# Fitting a Minibinder Around a Loop Phenylalanine

A phenylalanine sits in a loop of our target, ringed by side chains from the strands and helices of a 91-residue minibinder. The target is an intracellular proteinase inhibitor BsuPI domain-containing protein from Bacillus. Every structure and binding effect here is computed, not measured.

Target sequence: MYKWILVLTLVLAGCGTSAENNEPGKETENNTNGGGSGIIAGSVEPELHKQSSLNYMYTIKNQTEKEVEMKFPTSQRFDYSVKDKDGAEVFLFSSAAFFLQAEGEEVLKPAEELNYDINLSQLKLAPGTYTLEAWMTQQDGEDYKVTEEITVQ

Starting binder: GLPPRYVSIKENHLEVHFRDDVFIIKEDDTEKEIEKTMKNVRKSIKKKLGNPTFADLAFKNLAKLLIELAEKIFGNPPLLKVAKKFLKELQ

Here is the predicted structure of the unmutated complex.
Amino acid sequence: MYKWILVLTLVLAGCGTSAENNEPGKETENNTNGGGSGIIAGSVEPELHKQSSLNYMYTIKNQTEKEVEMKFPTSQRFDYSVKDKDGAEVFLFSSAAFFLQAEGEEVLKPAEELNYDINLSQLKLAPGTYTLEAWMTQQDGEDYKVTEEITVQ
Amino acid sequence: GLPPRYVSIKENHLEVHFRDDVFIIKEDDTEKEIEKTMKNVRKSIKKKLGNPTFADLAFKNLAKLLIELAEKIFGNPPLLKVAKKFLKELQ
């Protein structure tokens, strides 16, 4: 029996690392009135960032003043889906992945972020418009969900 | 959705779960025994998924997970070698 099996590392998406050392300083005491700098006191901010035509990064940034703890029943941390223009699901990441049956957790300190790569090139999507949706798979559901319309050339 | 896909670590073997199929990789399996099991897993994945692109992706992801387990958890050179062989064949 392997006692230290909370090793969480994943297949394609197992790179959830803390962005270290994002000093929280005087965090949100700035008098920002121009549409928010990206620091919103009291919230955890999920985003999808296009890295290239078929590569995205799903980012979870803790903009609160408290640690955020997420608990997971397996090595899975996040999931994503791709739907075509008619709303039909053409891909679900977890449907083409294998996860280690080991409970785990992620702890995100103030101003830290988790980052997960989404590589769509292996899906061989036909040109067209799609909806990409990503979320964290902690035990109680689909948290920090974010959706973006994408175009495949 | 599709049924869950996971690997379970047991006292002296790994269980690879794919839908209703369970495949066993024993701690003392030889390279040839592991290779036979991996081929059977791949065959099951191909048979039960309708999309060959997604089937290859699923098997590739399994190989990556097994490499990590064999390298970082157990130190199992036969498993590591076989899983790397299959991953290289899939690029």

That phenylalanine is target Phe98. The binder's first strand pairs with the backbone of target Phe99 and Gln101, while its second helix lies against target Phe91, Ala96 and Leu123. Each mutant is built on the running best, initially this starting design, and compared with it.

## 1. R5V and A58Q

Problem: How does the R5V, A58Q mutant compare with the running best in predicted affinity?

Solution: It falls far short, and neither edit is kept. In the binder's first strand, Arg5 hydrogen-bonds to the backbone of target Ser95, lies against Ser95, Ala97 and Phe98, and pairs backbone to backbone with Phe99. Valine retains only the Phe98 contact.

In the second helix, binder Gln58 keeps alanine's contact with target Ala96 and reaches Phe98 and the Ser95 backbone. Those gains may not repay the lost strand pairing, or glutamine may crowd a small space; we cannot assign the blame to either edit alone.

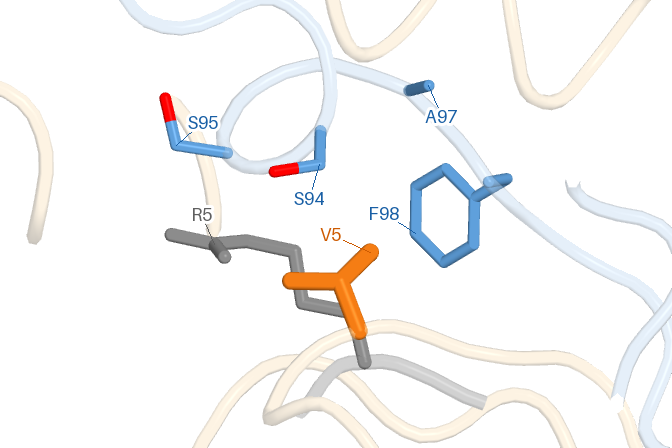
R5V, with the old side chain gray, the new one orange, and target Ser94, Ser95, Ala97 and Phe98 blue. Only one of the repeated predictions is pictured each time, with dashes for its possible hydrogen bonds; the text goes by what most predictions agree on, which may be fewer bonds.

## 2. L57W

Problem: True or false: the L57W mutant is predicted to bind less tightly than the running best.

Solution: True, so leucine stays. From the second helix, binder Leu57 rests against target Phe91 and Ala96. Tryptophan keeps Phe91 but trades Ala96 for Gln122, and binder Thr53 loses target Lys124. The bulky indole plausibly disturbs how this part of the helix sits.

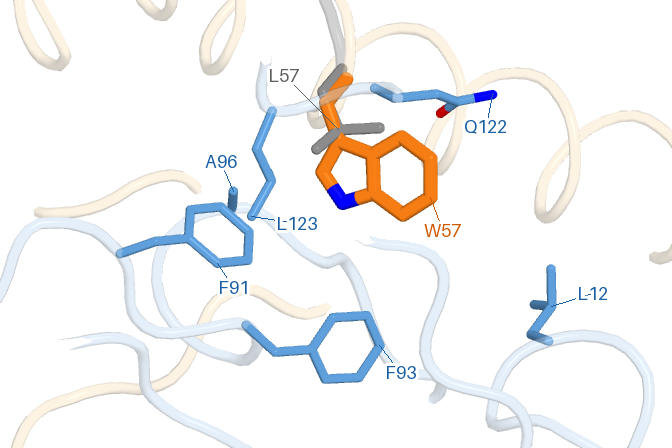
L57W among target Phe91, Phe93, Ala96, Gln122 and Leu123.

## 3. N61T and L62M

Problem: Where does the N61T, L62M mutant land relative to the running best?

Solution: Below it in predicted binding, and both edits are dropped. On the binder's second helix, Thr61 preserves asparagine's hydrogen bond to the target Ala96 backbone and adds contact with Ala97. Binder Met62 meets target Phe98 as leucine does. However, binder Thr53 and Phe54 lose target Lys124 and Leu123, respectively, suggesting that one or both edits shift the helix.

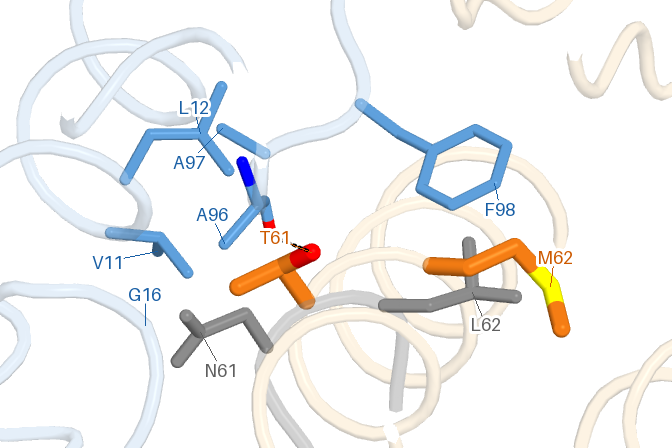
N61T and L62M beside target Ala96, Ala97 and Phe98.

## 4. E68V

Problem: If you try E68V in the binder, what outcome do you anticipate?

Solution: Essentially no change in predicted binding, so the running best stands. Binder Glu68, farther along the second helix, touches target Thr9, whereas valine finds no lasting partner. Binder Leu65 picks up target Cys15. The glutamate's charge and contact appear dispensable.

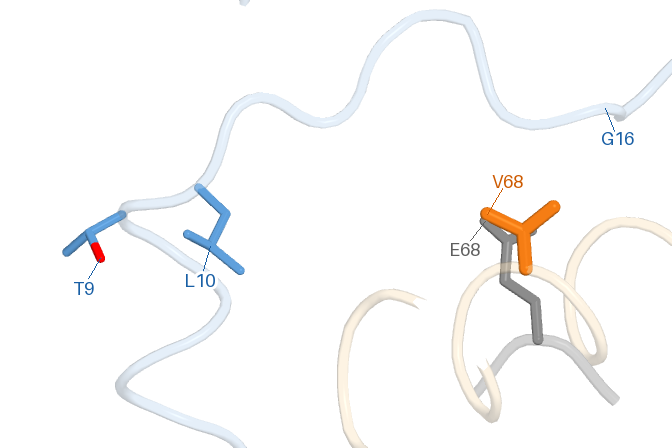
E68V with target Thr9, Leu10 and Gly16.

## 5. I9Y

Problem: How does the I9Y mutant compare with the running best in modelled affinity?

Solution: It matches closely and is not kept. Binder Ile9, in the first strand, sits against target Leu100. Tyrosine only grazes target Leu100 and Leu6, and binder Ser8 loses its packing against target Gln101. The larger ring seems to find no pocket to fill.

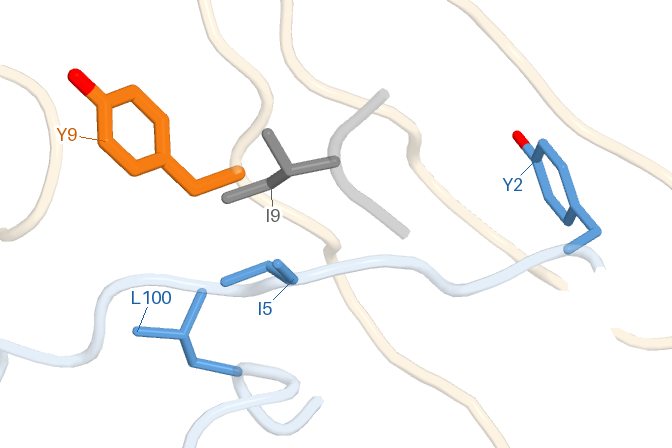
I9Y with target Tyr2, Ile5 and Leu100.

## 6. N61S

Problem: True or false: the N61S mutant is predicted to bind less tightly than the running best.

Solution: False; it is predicted to bind more tightly and becomes the running best. Binder Asn61 hydrogen-bonds to the backbone of target Ala96. Serine instead bonds to the Phe98 backbone and nestles against Ala97. Its short reach may suit a close approach to the loop, while threonine's extra methyl could explain why that residue bonds to Ala96 in mutant 3.

Elsewhere, binder Ile9 and Glu11 meet target Leu8 and Met1, and binder Glu27 forms a salt bridge with target Lys3. Binder Thr53, Phe54 and Leu57 give up target Lys124, Leu123 and Ala96, respectively.

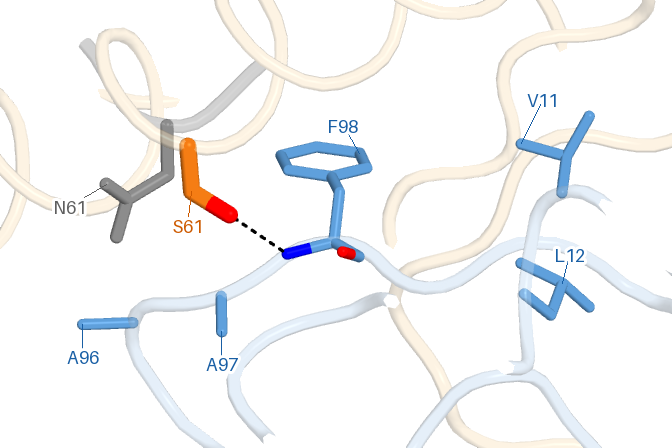
N61S beside target Ala96, Ala97 and Phe98.

## 7. V16I and E68L

Problem: Where does the V16I, E68L mutant land relative to the running best, which now carries N61S?

Solution: On par in predicted binding, so neither edit is adopted. In the binder's second strand, Ile16 touches target Phe98 just as valine does. Binder position 68 now lacks a steady partner as either glutamate or leucine. Contacts with target Met1, Lys3 and Val11 disappear, which suggests they contribute little.

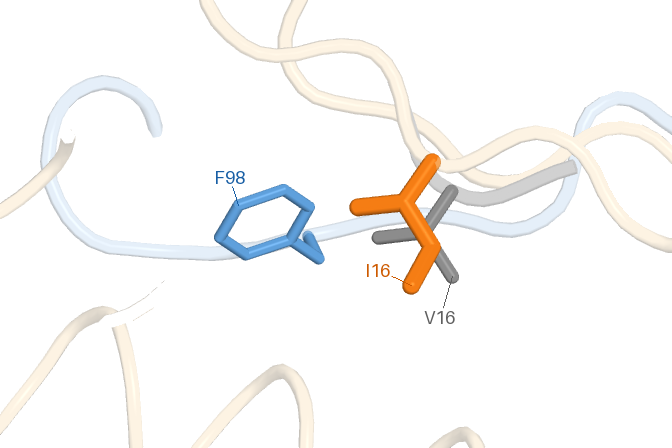
V16I next to target Phe98.

## 8. Y6F

Problem: What would you expect for binding if you tried Y6F?

Solution: Essentially no predicted change, and tyrosine stays. Either ring at binder position 6, in the first strand, lies against target Gln101, so the hydroxyl appears unnecessary. The contacts with target Met1 and Lys3 again vanish without evident cost.

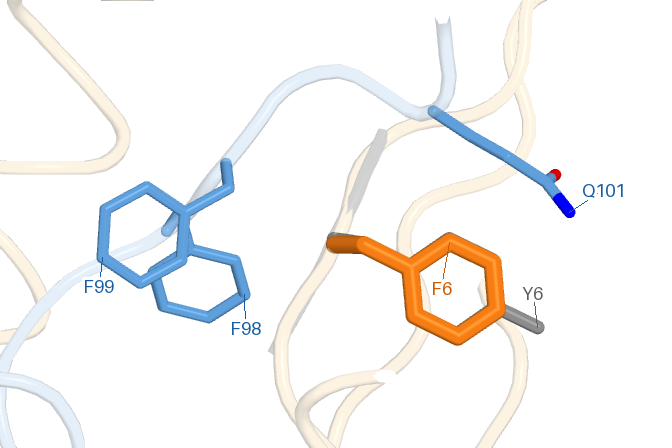
Y6F with target Phe98, Phe99 and Gln101.

## 9. V7T and S61A

Problem: How does the V7T, S61A mutant measure up to the running best in predicted affinity?

Solution: It falls far short and is discarded. In the binder's first strand, Thr7 preserves the backbone pairing with target Phe99 and Gln101 but loses valine's nonpolar contact with Leu100. Binder Ala61 still touches target Ala97 but has no hydroxyl to offer the Phe98 backbone. Contacts near the target's N-terminus also change. A polar group beside a leucine and a missing hydrogen bond are both plausible costs, and this mutant cannot separate them.

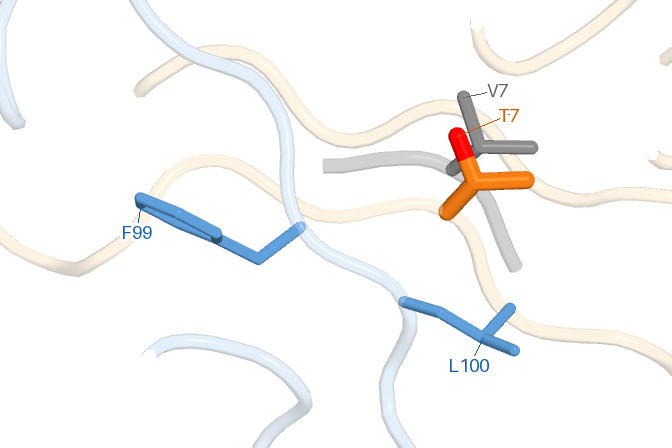
V7T beside target Phe99 and Leu100.

## 10. S8I and F74V

Problem: True or false: the S8I, F74V mutant is expected to bind less tightly than the running best.

Solution: False; predicted binding is roughly equal, and neither edit is kept. In the first strand, binder Ile8 still touches target Gln101 but cannot make serine's hydrogen bond. In the second helix, binder Phe74 rests on target Trp4, which valine hardly reaches. Neither interaction looks essential, although opposing effects could cancel.

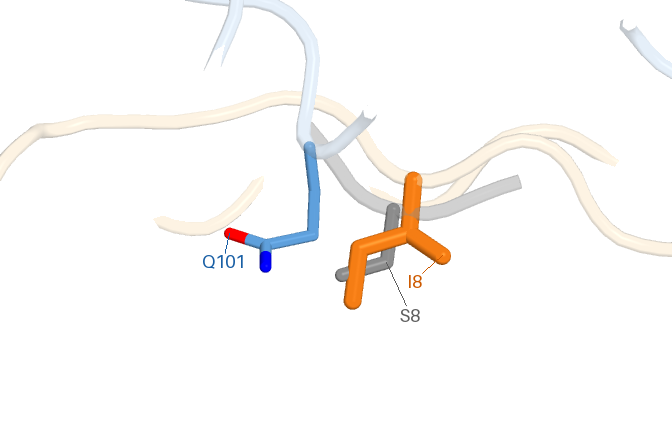
S8I next to target Gln101.

## 11. I45L

Problem: Where does the I45L mutant land relative to the running best?

Solution: Level with it in computed binding, so isoleucine remains. From the binder's first helix, either isomer reaches target Phe98, though with leucine present binder Phe18 loses touch with that ring. The hydrophobic pocket seems to tolerate modest repacking.

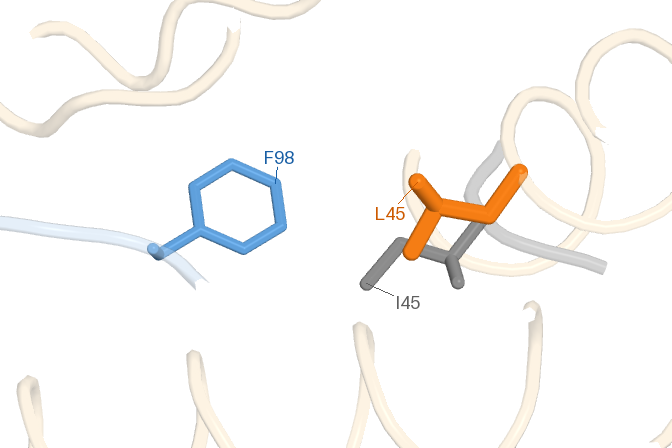
I45L next to target Phe98.

## 12. L57A and E68D

Problem: If you try L57A and E68D together, what do you anticipate?

Solution: A decline in predicted binding, and both are dropped. In the running best, binder Leu57 contacts target Phe91 and Gln122; alanine loses these and merely brushes Ala96. Binder position 68 has no persistent contact before or after. Since other edits there make little difference, the shortened leucine is the likelier cause, though it is not tested alone.

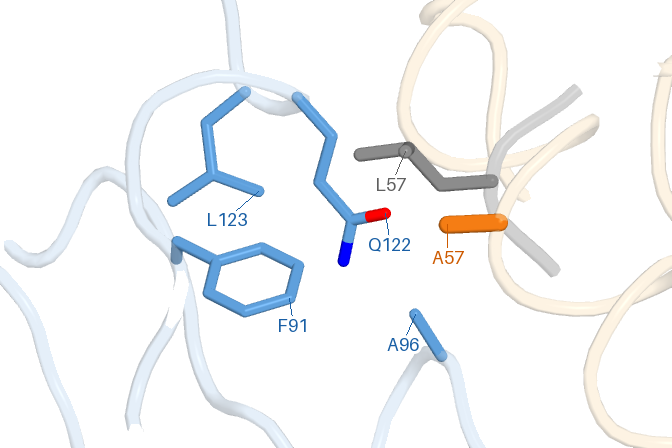
L57A among target Phe91, Ala96, Gln122 and Leu123.

## 13. S8T

Problem: How does the S8T mutant compare with the running best in computed affinity?

Solution: The two match closely, and serine stays. Binder Thr8 keeps a hydroxyl and the hydrogen bond to target Gln101, but loses the packing against it. Together with the isoleucine in mutant 10, this suggests a permissive strand position.

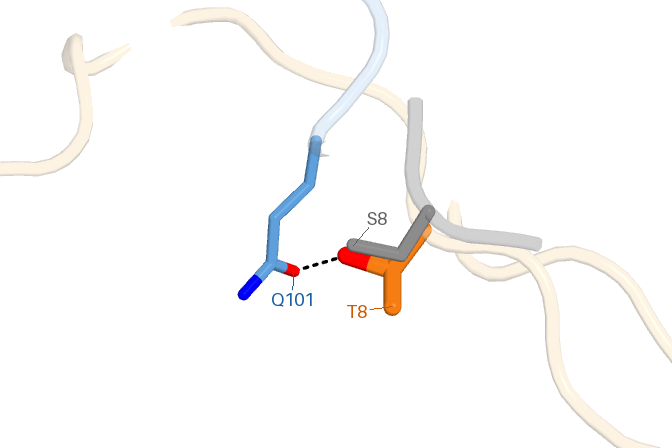
S8T next to target Gln101.

## 14. R5G and F74I

Problem: True or false: the R5G, F74I mutant is predicted to bind less tightly than the running best.

Solution: False; it is predicted to bind far more tightly, and both edits enter the running best. Binder Gly5 sheds arginine's contacts with target Ser95, Ala97 and Phe98 yet keeps the backbone hydrogen bond to Phe99. Binder Gly1 gains a backbone hydrogen bond to target Asp140, and binder Pro3 and Thr53 meet target Phe99 and Lys124. Binder Ile74 only skims target Trp4, where phenylalanine makes fuller contact.

Glycine's flexibility may let the binder's N-terminus settle onto the target while preserving the pairing that the valine mutant loses. The neutral result of mutant 10, which also shrinks position 74, points toward R5G, but no mutant isolates it.

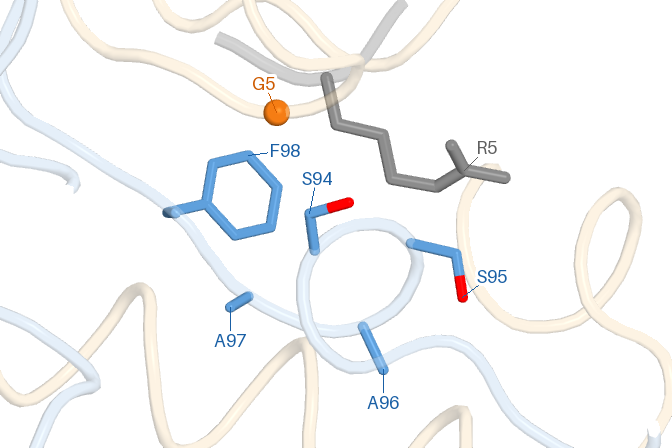
R5G with target Ser94, Ser95, Ala96, Ala97 and Phe98.

## 15. L14Y

Problem: Where does the L14Y mutant land relative to the running best?

Solution: On par in predicted binding, and the edit is not kept. Neither side chain at binder position 14, in the second strand, holds a contact with the target. Binder Leu57 and Leu69 lose target Phe91 and Leu100, and the contacts do not explain why this carries no apparent cost.

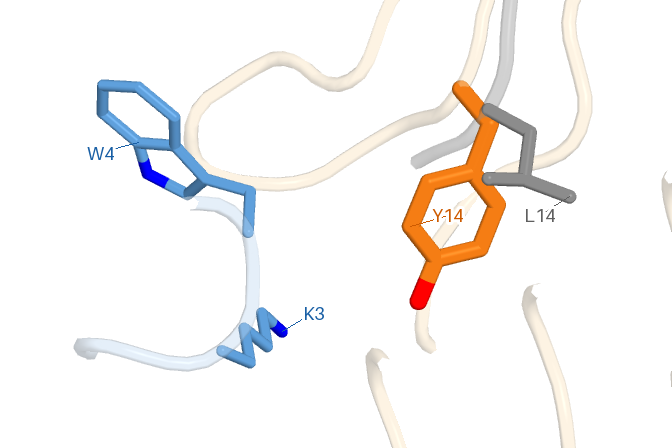
L14Y with target Lys3 and Trp4.

## What the target asks of a binder

The overall best is mutant 14, which carries R5G, N61S and F74I. Its predicted binding is far better than the starting design's, and its interface is modelled with confidence.

Final binder: GLPPGYVSIKENHLEVHFRDDVFIIKEDDTEKEIEKTMKNVRKSIKKKLGNPTFADLAFKSLAKLLIELAEKIIGNPPLLKVAKKFLKELQ

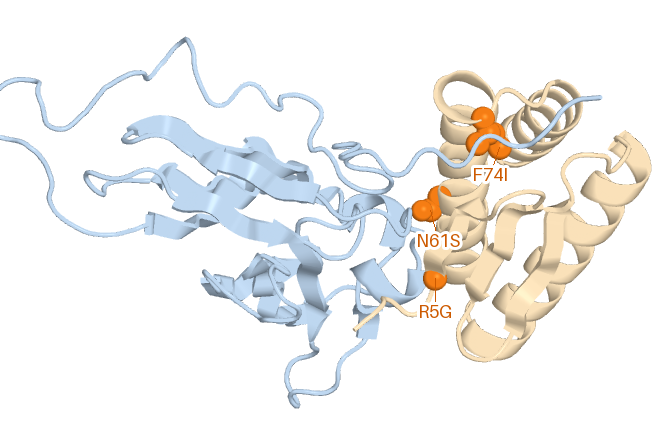
The final complex, with the target pale blue, the binder pale orange, and the side chains that differ from the start as orange spheres.

The predictions favor a binder that grips the target from Ala96 to Gln101. Binder Gly5 and Val7 supply the backbone pairing, and the small hydroxyl side chain of Ser61 bonds to the target Phe98 backbone. Hydrophobic binder residues Val16, Phe18, Ile45, Leu62 and Leu65 surround that ring, while the medium-sized Leu57 meets target Phe91 and Gln122 and the small Ala58 fits against target Ala96.

Binder positions 6, 8, 9, 14, 16, 45 and 68 accept the edits tried without predicted gain, and position 74 appears not to need an aromatic ring. The predictions disfavor tryptophan at binder position 57. They also disfavor the pairs L57A with E68D and N61T with L62M, and, most strongly, R5V with A58Q and V7T with S61A. Above all, they favor keeping the strand paired and a serine within reach of the target loop's backbone.